# Designing a minibinder against a DUF4143 protein

The binder covers a mostly helical surface of the DUF4143 domain-containing protein from Parachlamydia acanthamoebae, where leucines and aromatic side chains lie beside polar and charged ones.

Target sequence: MHTFNLSLNFGKLLENQVYLDLRRQKKEIFYYSTSEGYEIDFITKVREGQFEMIQVVWDKSDPLTFEREERALISAEKELGIKGRMIDYETYLKSFQTF

The starting design, an 84-residue minibinder, met this surface mainly through its third helix.

Starting sequence: SEKMKELVDKQEGRTKKIEKMSIEQLEKTIKRLSDEKKETLKAIKEADPSDEEAIMYQKIILLFAGLQSDEAFILLDELKEAQQ

Modelled complex:
Amino acid sequence: MHTFNLSLNFGKLLENQVYLDLRRQKKEIFYYSTSEGYEIDFITKVREGQFEMIQVVWDKSDPLTFEREERALISAEKELGIKGRMIDYETYLKSFQTF
Amino acid sequence: SEKMKELVDKQEGRTKKIEKMSIEQLEKTIKRLSDEKKETLKAIKEADPSDEEAIMYQKIILLFAGLQSDEAFILLDELKEAQQ
């Protein structure tokens, strides 16, 4: 039952894919929870002293999902002073162009 | 749907098999997954846009192929480094 739910949670599957891509690139990966209780999926080092936040969503066109993830990024940007971006399925698919 | 459940079960089984593969098996699997990703992306592009279930089926295949490919590359690198 729980395995079936995990398999049908496409947001989580896409998050796992992004995680593996970052590992394959040998990126340092950090996790963060804001004081307001928002979870940031990944923080990674772009270069020495420069970080970015990555939120993964299955479909940015869902207004409730978009608003929740946008609030999370805004909250974390206030606390950390670093920029964030959302990766959705369409953005992720662009990574398959080279393979 | 029952079709989607069967697909996910199959894909999860394929993912677990990667963990036990040799270097040669990983290299062959990476090549097969590369072909599968290309075929699946083509199927998505050529699909009837109104057939949402068929498109979703192909997107799941593509997503698991990406997961499996990345895991295979990571494991391949680790095994090759261990030979040094």

All complexes here were modeled, and all binding outcomes predicted rather than measured. Each variant was made from the template, meaning the best design up to that point.

## 1. G66K+I74L

In binder helix 3, Gly66 only grazed target Gln17 and Phe96, while Ile74 rested on target Arg23 and Arg24. The G66K+I74L form was predicted to perform better than the start and became the template.

The binder shifted, with Leu74 keeping both arginines as partners. Lys66 lay against target Gln17 and Phe96, formed a salt bridge with Asp21 and hydrogen-bonded to Tyr92. Its reach and charge plausibly helped, though this variant could not separate the changes.

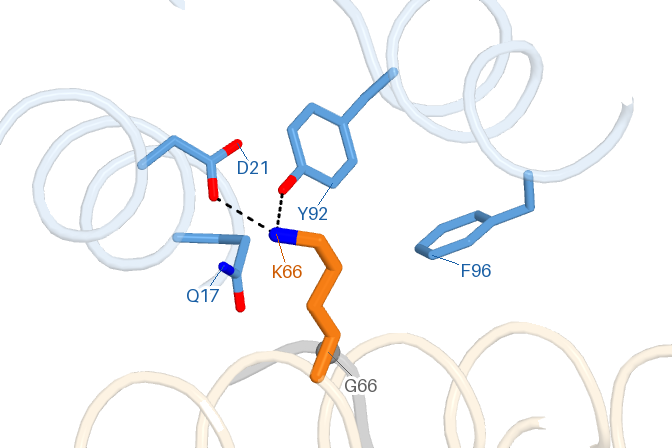
G66K is shown with target Gln17, Asp21, Tyr92 and Phe96 in blue, the old residue in gray and the new in orange. Throughout, dashed lines are the polar contacts of just the one model drawn; some don't hold up in repeat predictions, and the text doesn't count them.

## 2. F64Y

Binder Phe64, in helix 3, touched target Leu13. Computed binding for F64Y showed a gain over the template, and the change was kept.

Tyr64 touched the same leucine. A hydroxyl may suit a partly exposed ring, but the contacts did not explain the gain.

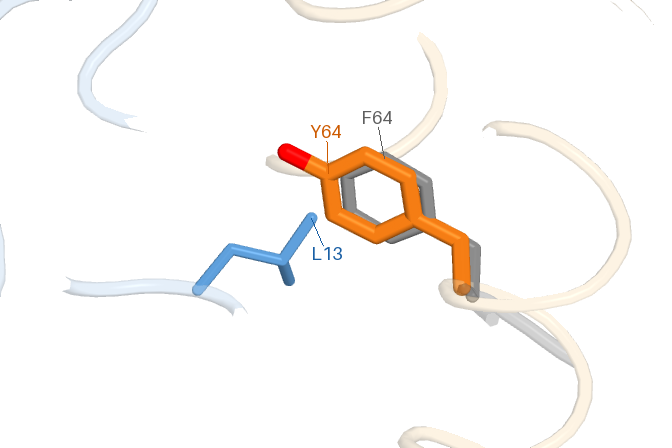
F64Y appears beside target Leu13.

## 3. D9Y+Y64V

Asp9, in binder helix 1, had no steady partner on the target, while Tyr64 met target Leu13. D9Y+Y64V was a weaker predicted binder than the template and was dropped.

Tyr9 reached target Leu6 and Val64 still met Leu13, but binder Leu62 left target Leu93. Valine may cover Leu13 less well than a ring, although either change could be responsible.

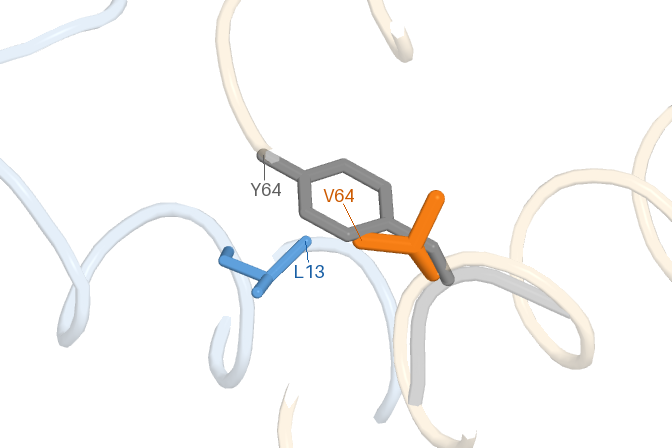
Y64V is drawn with target Leu13.

## 4. D9I+D70Y

Unlike the unengaged Asp9, Asp70 in binder helix 3 hydrogen-bonded to target Gln17, touched Leu20 and formed a salt bridge with Arg24, despite the like charge of nearby Asp21. D9I+D70Y lost much predicted affinity, so the template stood.

Ile9 found no steady partner. Tyr70 leaned on target Arg24 and Phe99 in a shifted pose, and losing the aspartate's polar bonds probably contributed.

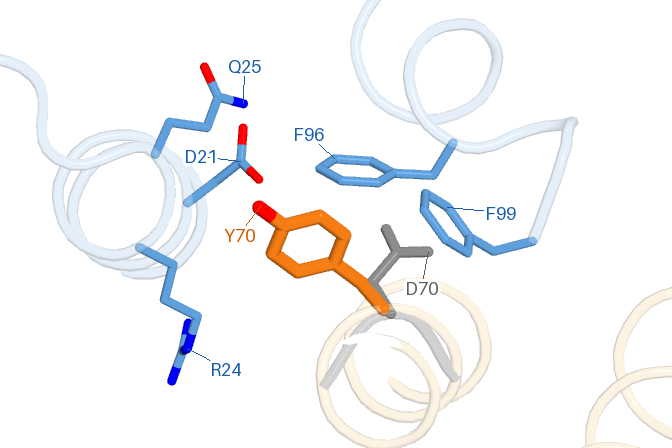
D70Y is shown near target Asp21, Arg24 and Phe99, with the old binder overlaid on the new pose.

## 5. M4I

Met4, in binder helix 1, lay against target Phe10. The M4I form performed far worse than the template in the prediction and was discarded.

Ile4 touched target Leu6 instead, and binder Ile60, Leu62 and Lys66 lost their respective links to target Trp58, Leu93 and Tyr92. Flexible methionine may reach Phe10 where branched isoleucine cannot.

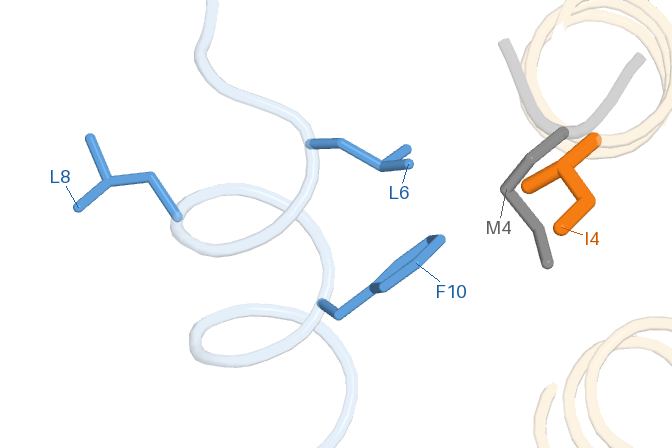
M4I appears with target Leu6, Leu8 and Phe10.

## 6. D70S+E78D

Binder Asp70 linked target Gln17 and Arg24, whereas Glu78, farther along helix 3, had no lasting target contact. Modeled binding for D70S+E78D showed a large loss, and neither change was kept.

Ser70 touched only target Leu20, and Asp78 remained unengaged. The missing salt bridge and hydrogen bond seem the likelier cause, though the changes were not tested apart.

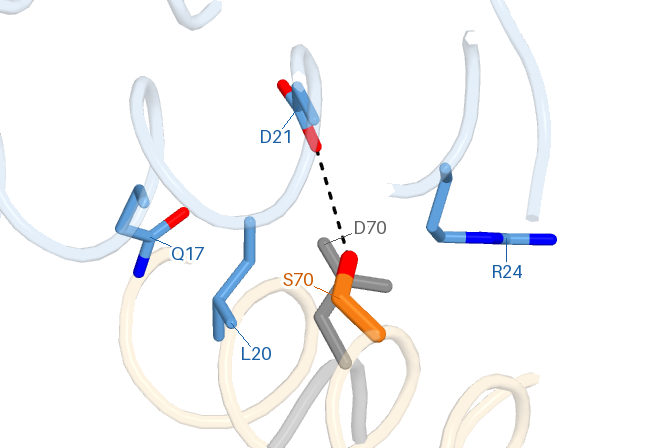
D70S is drawn among target Gln17, Leu20, Asp21 and Arg24.

## 7. D70W

Here binder Asp70, the partner of target Gln17 and Arg24, was replaced alone. D70W was predicted to be a far weaker binder, leaving the template unchanged.

Trp70 settled against target Arg24 and Phe99, the pose moved, and binder Met4 and Val8 left target Phe10. A large ring apparently cannot replace a compact carboxylate paired with arginine.

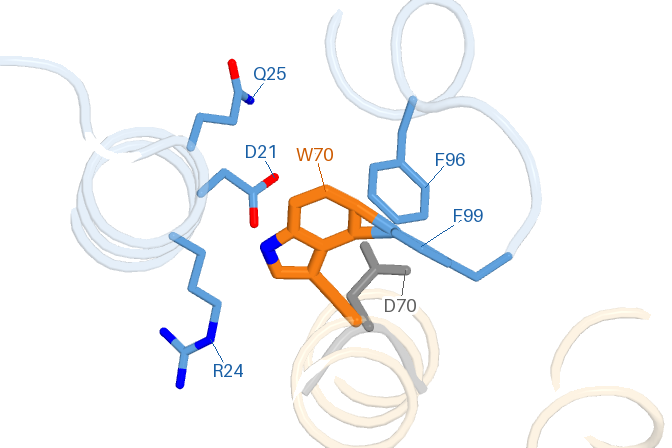
D70W is shown near target Asp21, Arg24 and Phe99, with the old binder superposed on the new pose.

## 8. K59Y+D70E

In binder helix 3, Lys59 paired with target Glu90 and touched Leu93, while Asp70 paired with target Arg24. K59Y+D70E lost a great deal of computed affinity and was dropped.

The binder could not be placed reliably, so no contacts explain the result. Removing the lysine's charge or lengthening the acid could each have hurt.

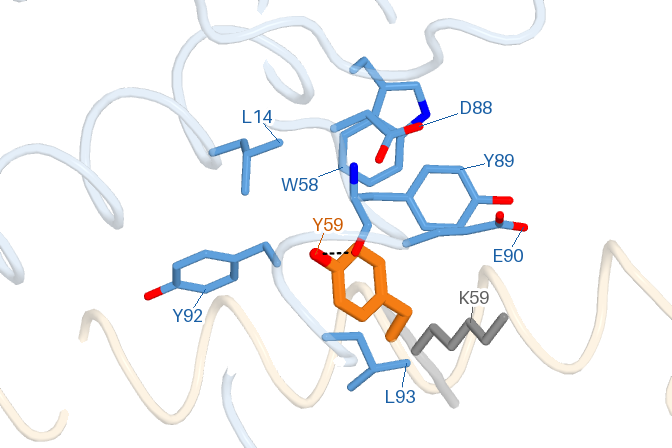
K59Y appears with target residues including Tyr89, Glu90 and Leu93.

## 9. L74F

Binder Leu74, late in helix 3, rested on target Arg23 and Arg24. The L74F form was predicted to perform far worse, and leucine stayed.

Phe74 also reached target Leu20, but binder Glu71 lost that leucine and binder Asp70 lost its hydrogen bond to target Gln17. The ring may have crowded its neighbors, costing more than it added.

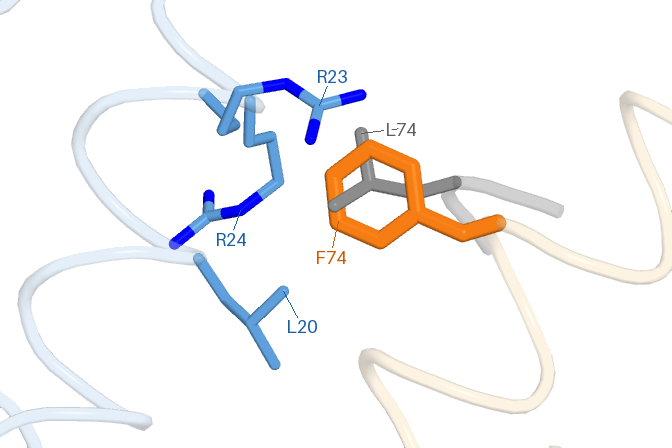
L74F is drawn with target Leu20, Arg23 and Arg24.

## 10. L63V+D70N

Leu63, in binder helix 3, nestled against target Trp58, Tyr92 and Leu93, while Asp70 bonded to target Gln17 and Arg24. Predicted binding for L63V+D70N fell far below that of the template, which was retained.

No trustworthy pose emerged. Valine offers less nonpolar surface and asparagine lacks the charge, but their shares of the loss are unknown.

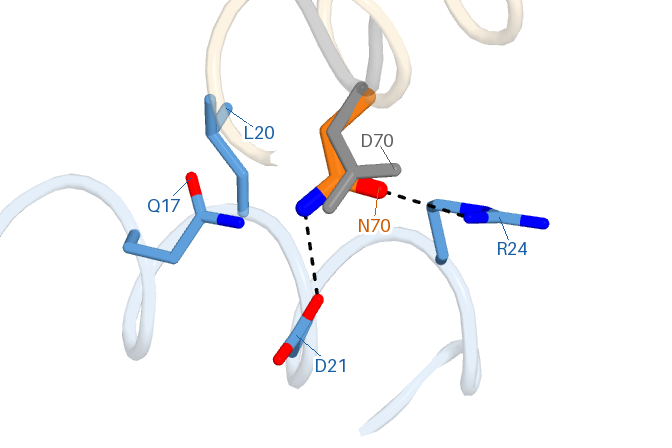
D70N is shown among target Gln17, Leu20, Asp21 and Arg24.

## 11. Y64F+K66G

Both changes restored starting residues. Binder Tyr64 had touched target Leu13, and Lys66 had engaged target Gln17, Asp21, Tyr92 and Phe96. Y64F+K66G was a much weaker binder in the model and was set aside.

Phe64 still met target Leu13, but Gly66 merely brushed target Gln17, and the pose shifted. The lost salt bridge and packing probably mattered, perhaps along with the hydroxyl.

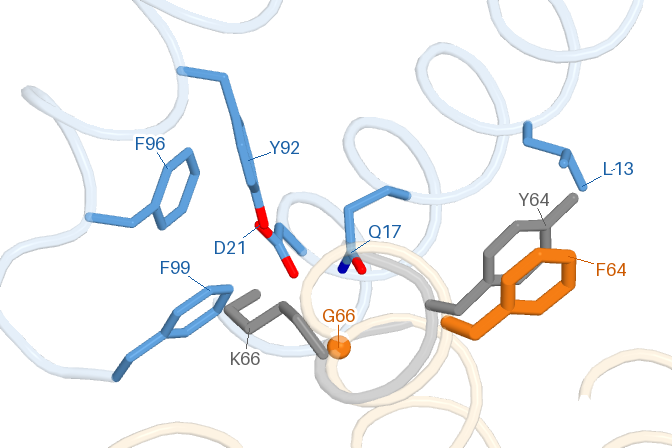
Y64F+K66G appears with target Leu13, Gln17, Asp21, Tyr92, Phe96 and Phe99.

## 12. L67N

Leu67, in binder helix 3, touched target Gln17 and Leu20, with a backbone hydrogen bond to Gln17. L67N gained predicted affinity and became the template.

Asn67 kept that bond and touched target Leu13. Binder Leu63 traded target Tyr92 for Gln17 and Tyr89, and binder Lys59 gained a backbone hydrogen bond to Tyr89. A compact polar residue may let the helix seat better.

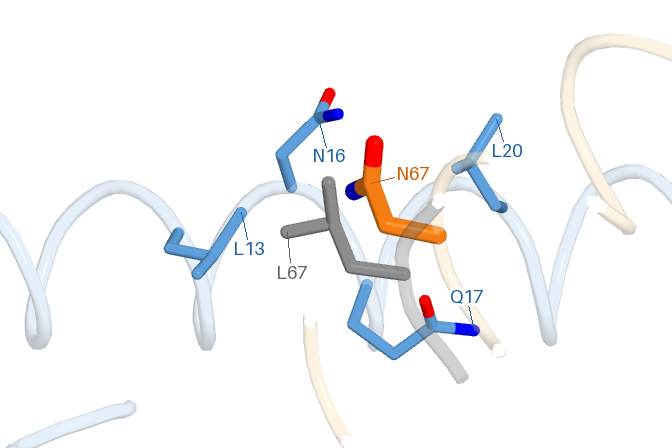
L67N is drawn with target Leu13, Asn16, Gln17 and Leu20.

## 13. L62F

Leu62, in binder helix 3, leaned on target Phe96. The L62F form performed about on a par with the template in the prediction and was not adopted.

Phe62 touched target Leu93 as well as Phe96, while binder Glu71 left target Leu20. Either hydrophobic side chain seems adequate here.

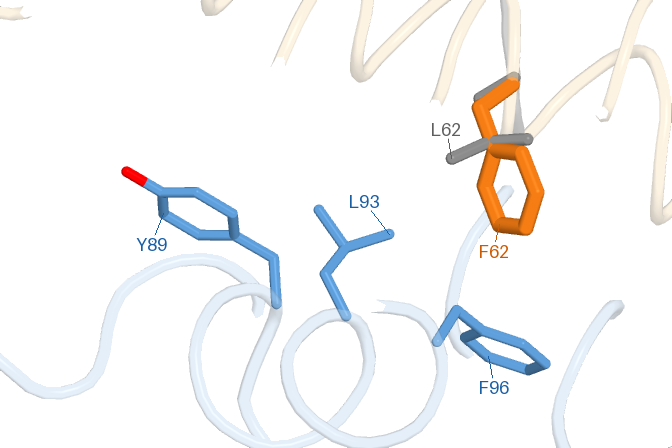
L62F is shown beside target Tyr89, Leu93 and Phe96.

## 14. N67Y

Binder Asn67 touched target Leu13 and made a backbone hydrogen bond to Gln17. Computed binding for N67Y showed a large loss, so asparagine stayed.

Tyr67 kept the bond and spread over target Asn16, Gln17 and Leu20, but binder Lys59 lost its salt bridge to target Glu90. The ring's bulk may have disturbed the helix's fit.

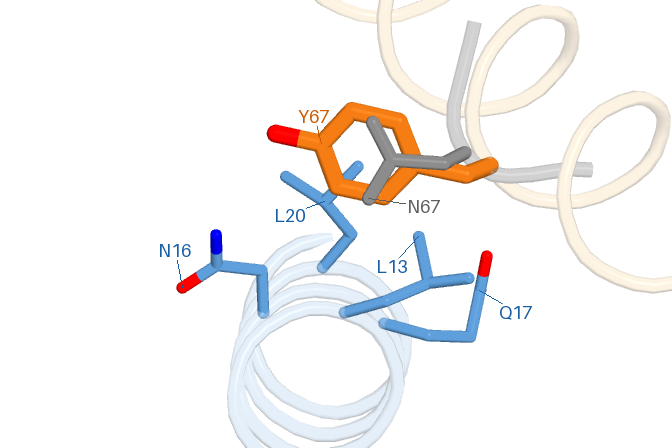
N67Y appears among target Leu13, Asn16, Gln17 and Leu20.

## 15. L63S

Binder Leu63 now sat among target Leu13, Leu14, Gln17, Trp58 and Tyr89. L63S was a far weaker predicted binder than the template and was discarded.

Ser63 reached only Leu13, and binder Ile60 lost target Trp58. Small, polar serine probably left this largely hydrophobic pocket underfilled.

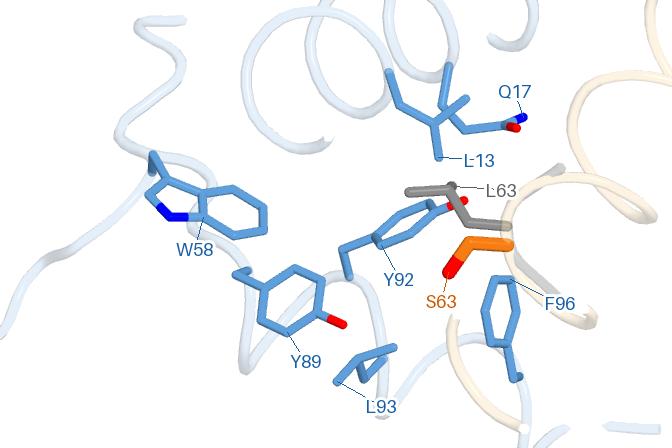
L63S is drawn with target residues including Leu13, Gln17, Trp58 and Tyr89.

## 16. E71W

Glu71, in binder helix 3, lay against target Leu20. E71W roughly kept its predicted affinity, and the template stood.

Trp71 met the same leucine. Elsewhere, binder Met56 and Leu63 added contacts while binder Lys59 lost target Tyr89 and Glu90, so gains and losses may have cancelled.

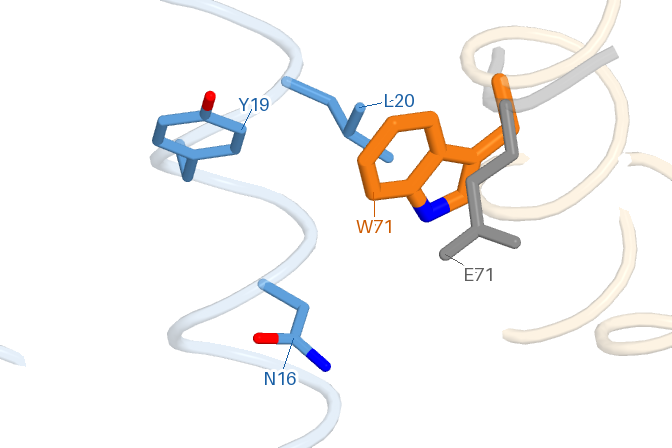
E71W is shown near target Asn16, Tyr19 and Leu20.

## 17. K66G

Binder Lys66 ran along target Gln17, Phe96 and Phe99 and paired with Asp21. The K66G form was predicted to perform worse than the template, so lysine stayed.

Gly66 hardly reached target Gln17, and binder Leu62 left target Phe96. New hydrogen bonds from binder Asn67 apparently did not compensate. This isolated change supported a role for the lysine, probably through both charge and packing.

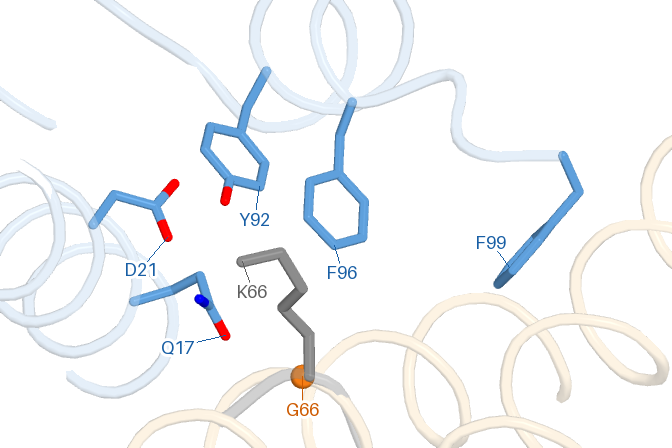
K66G appears with target Gln17, Asp21, Tyr92, Phe96 and Phe99.

## What the target wants

The best design, variant 12, carried G66K+I74L+F64Y+L67N. It was predicted to bind far better than the start, with a confidently modeled interface.

Final sequence: SEKMKELVDKQEGRTKKIEKMSIEQLEKTIKRLSDEKKETLKAIKEADPSDEEAIMYQKIILLYAKNQSDEAFLLLDELKEAQQ

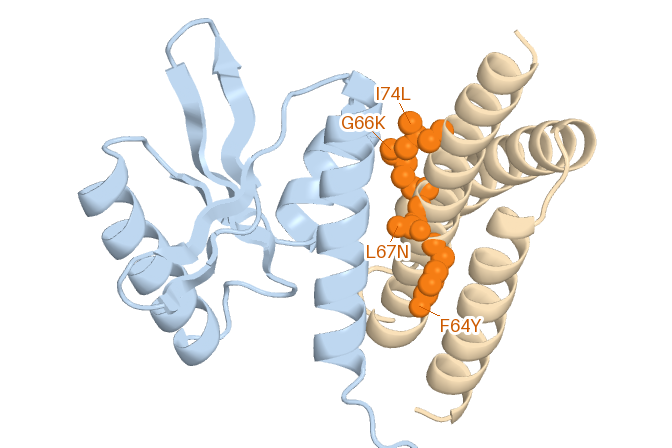
The final complex shows the target in pale blue, the binder in pale orange and the changed side chains as orange spheres.

The predictions favor an interface carried by binder helix 3. Leu63 fills the pocket around target Leu13, Trp58 and Tyr89, while binder Lys66 and Asp70 complement target Asp21 and Arg24, respectively. They also favor tyrosine at binder position 64, compact asparagine at 67, leucine over phenylalanine at 74, and flexible methionine at 4 to reach target Phe10.

Binder positions 62 and 71 tolerated aromatic rings without clear benefit. The predictions argue against rings at 67, 70 and 74, isoleucine at 4, and shrinking 63 or 66. Every variant that replaced Asp70 fared far worse, although only tryptophan was tested alone.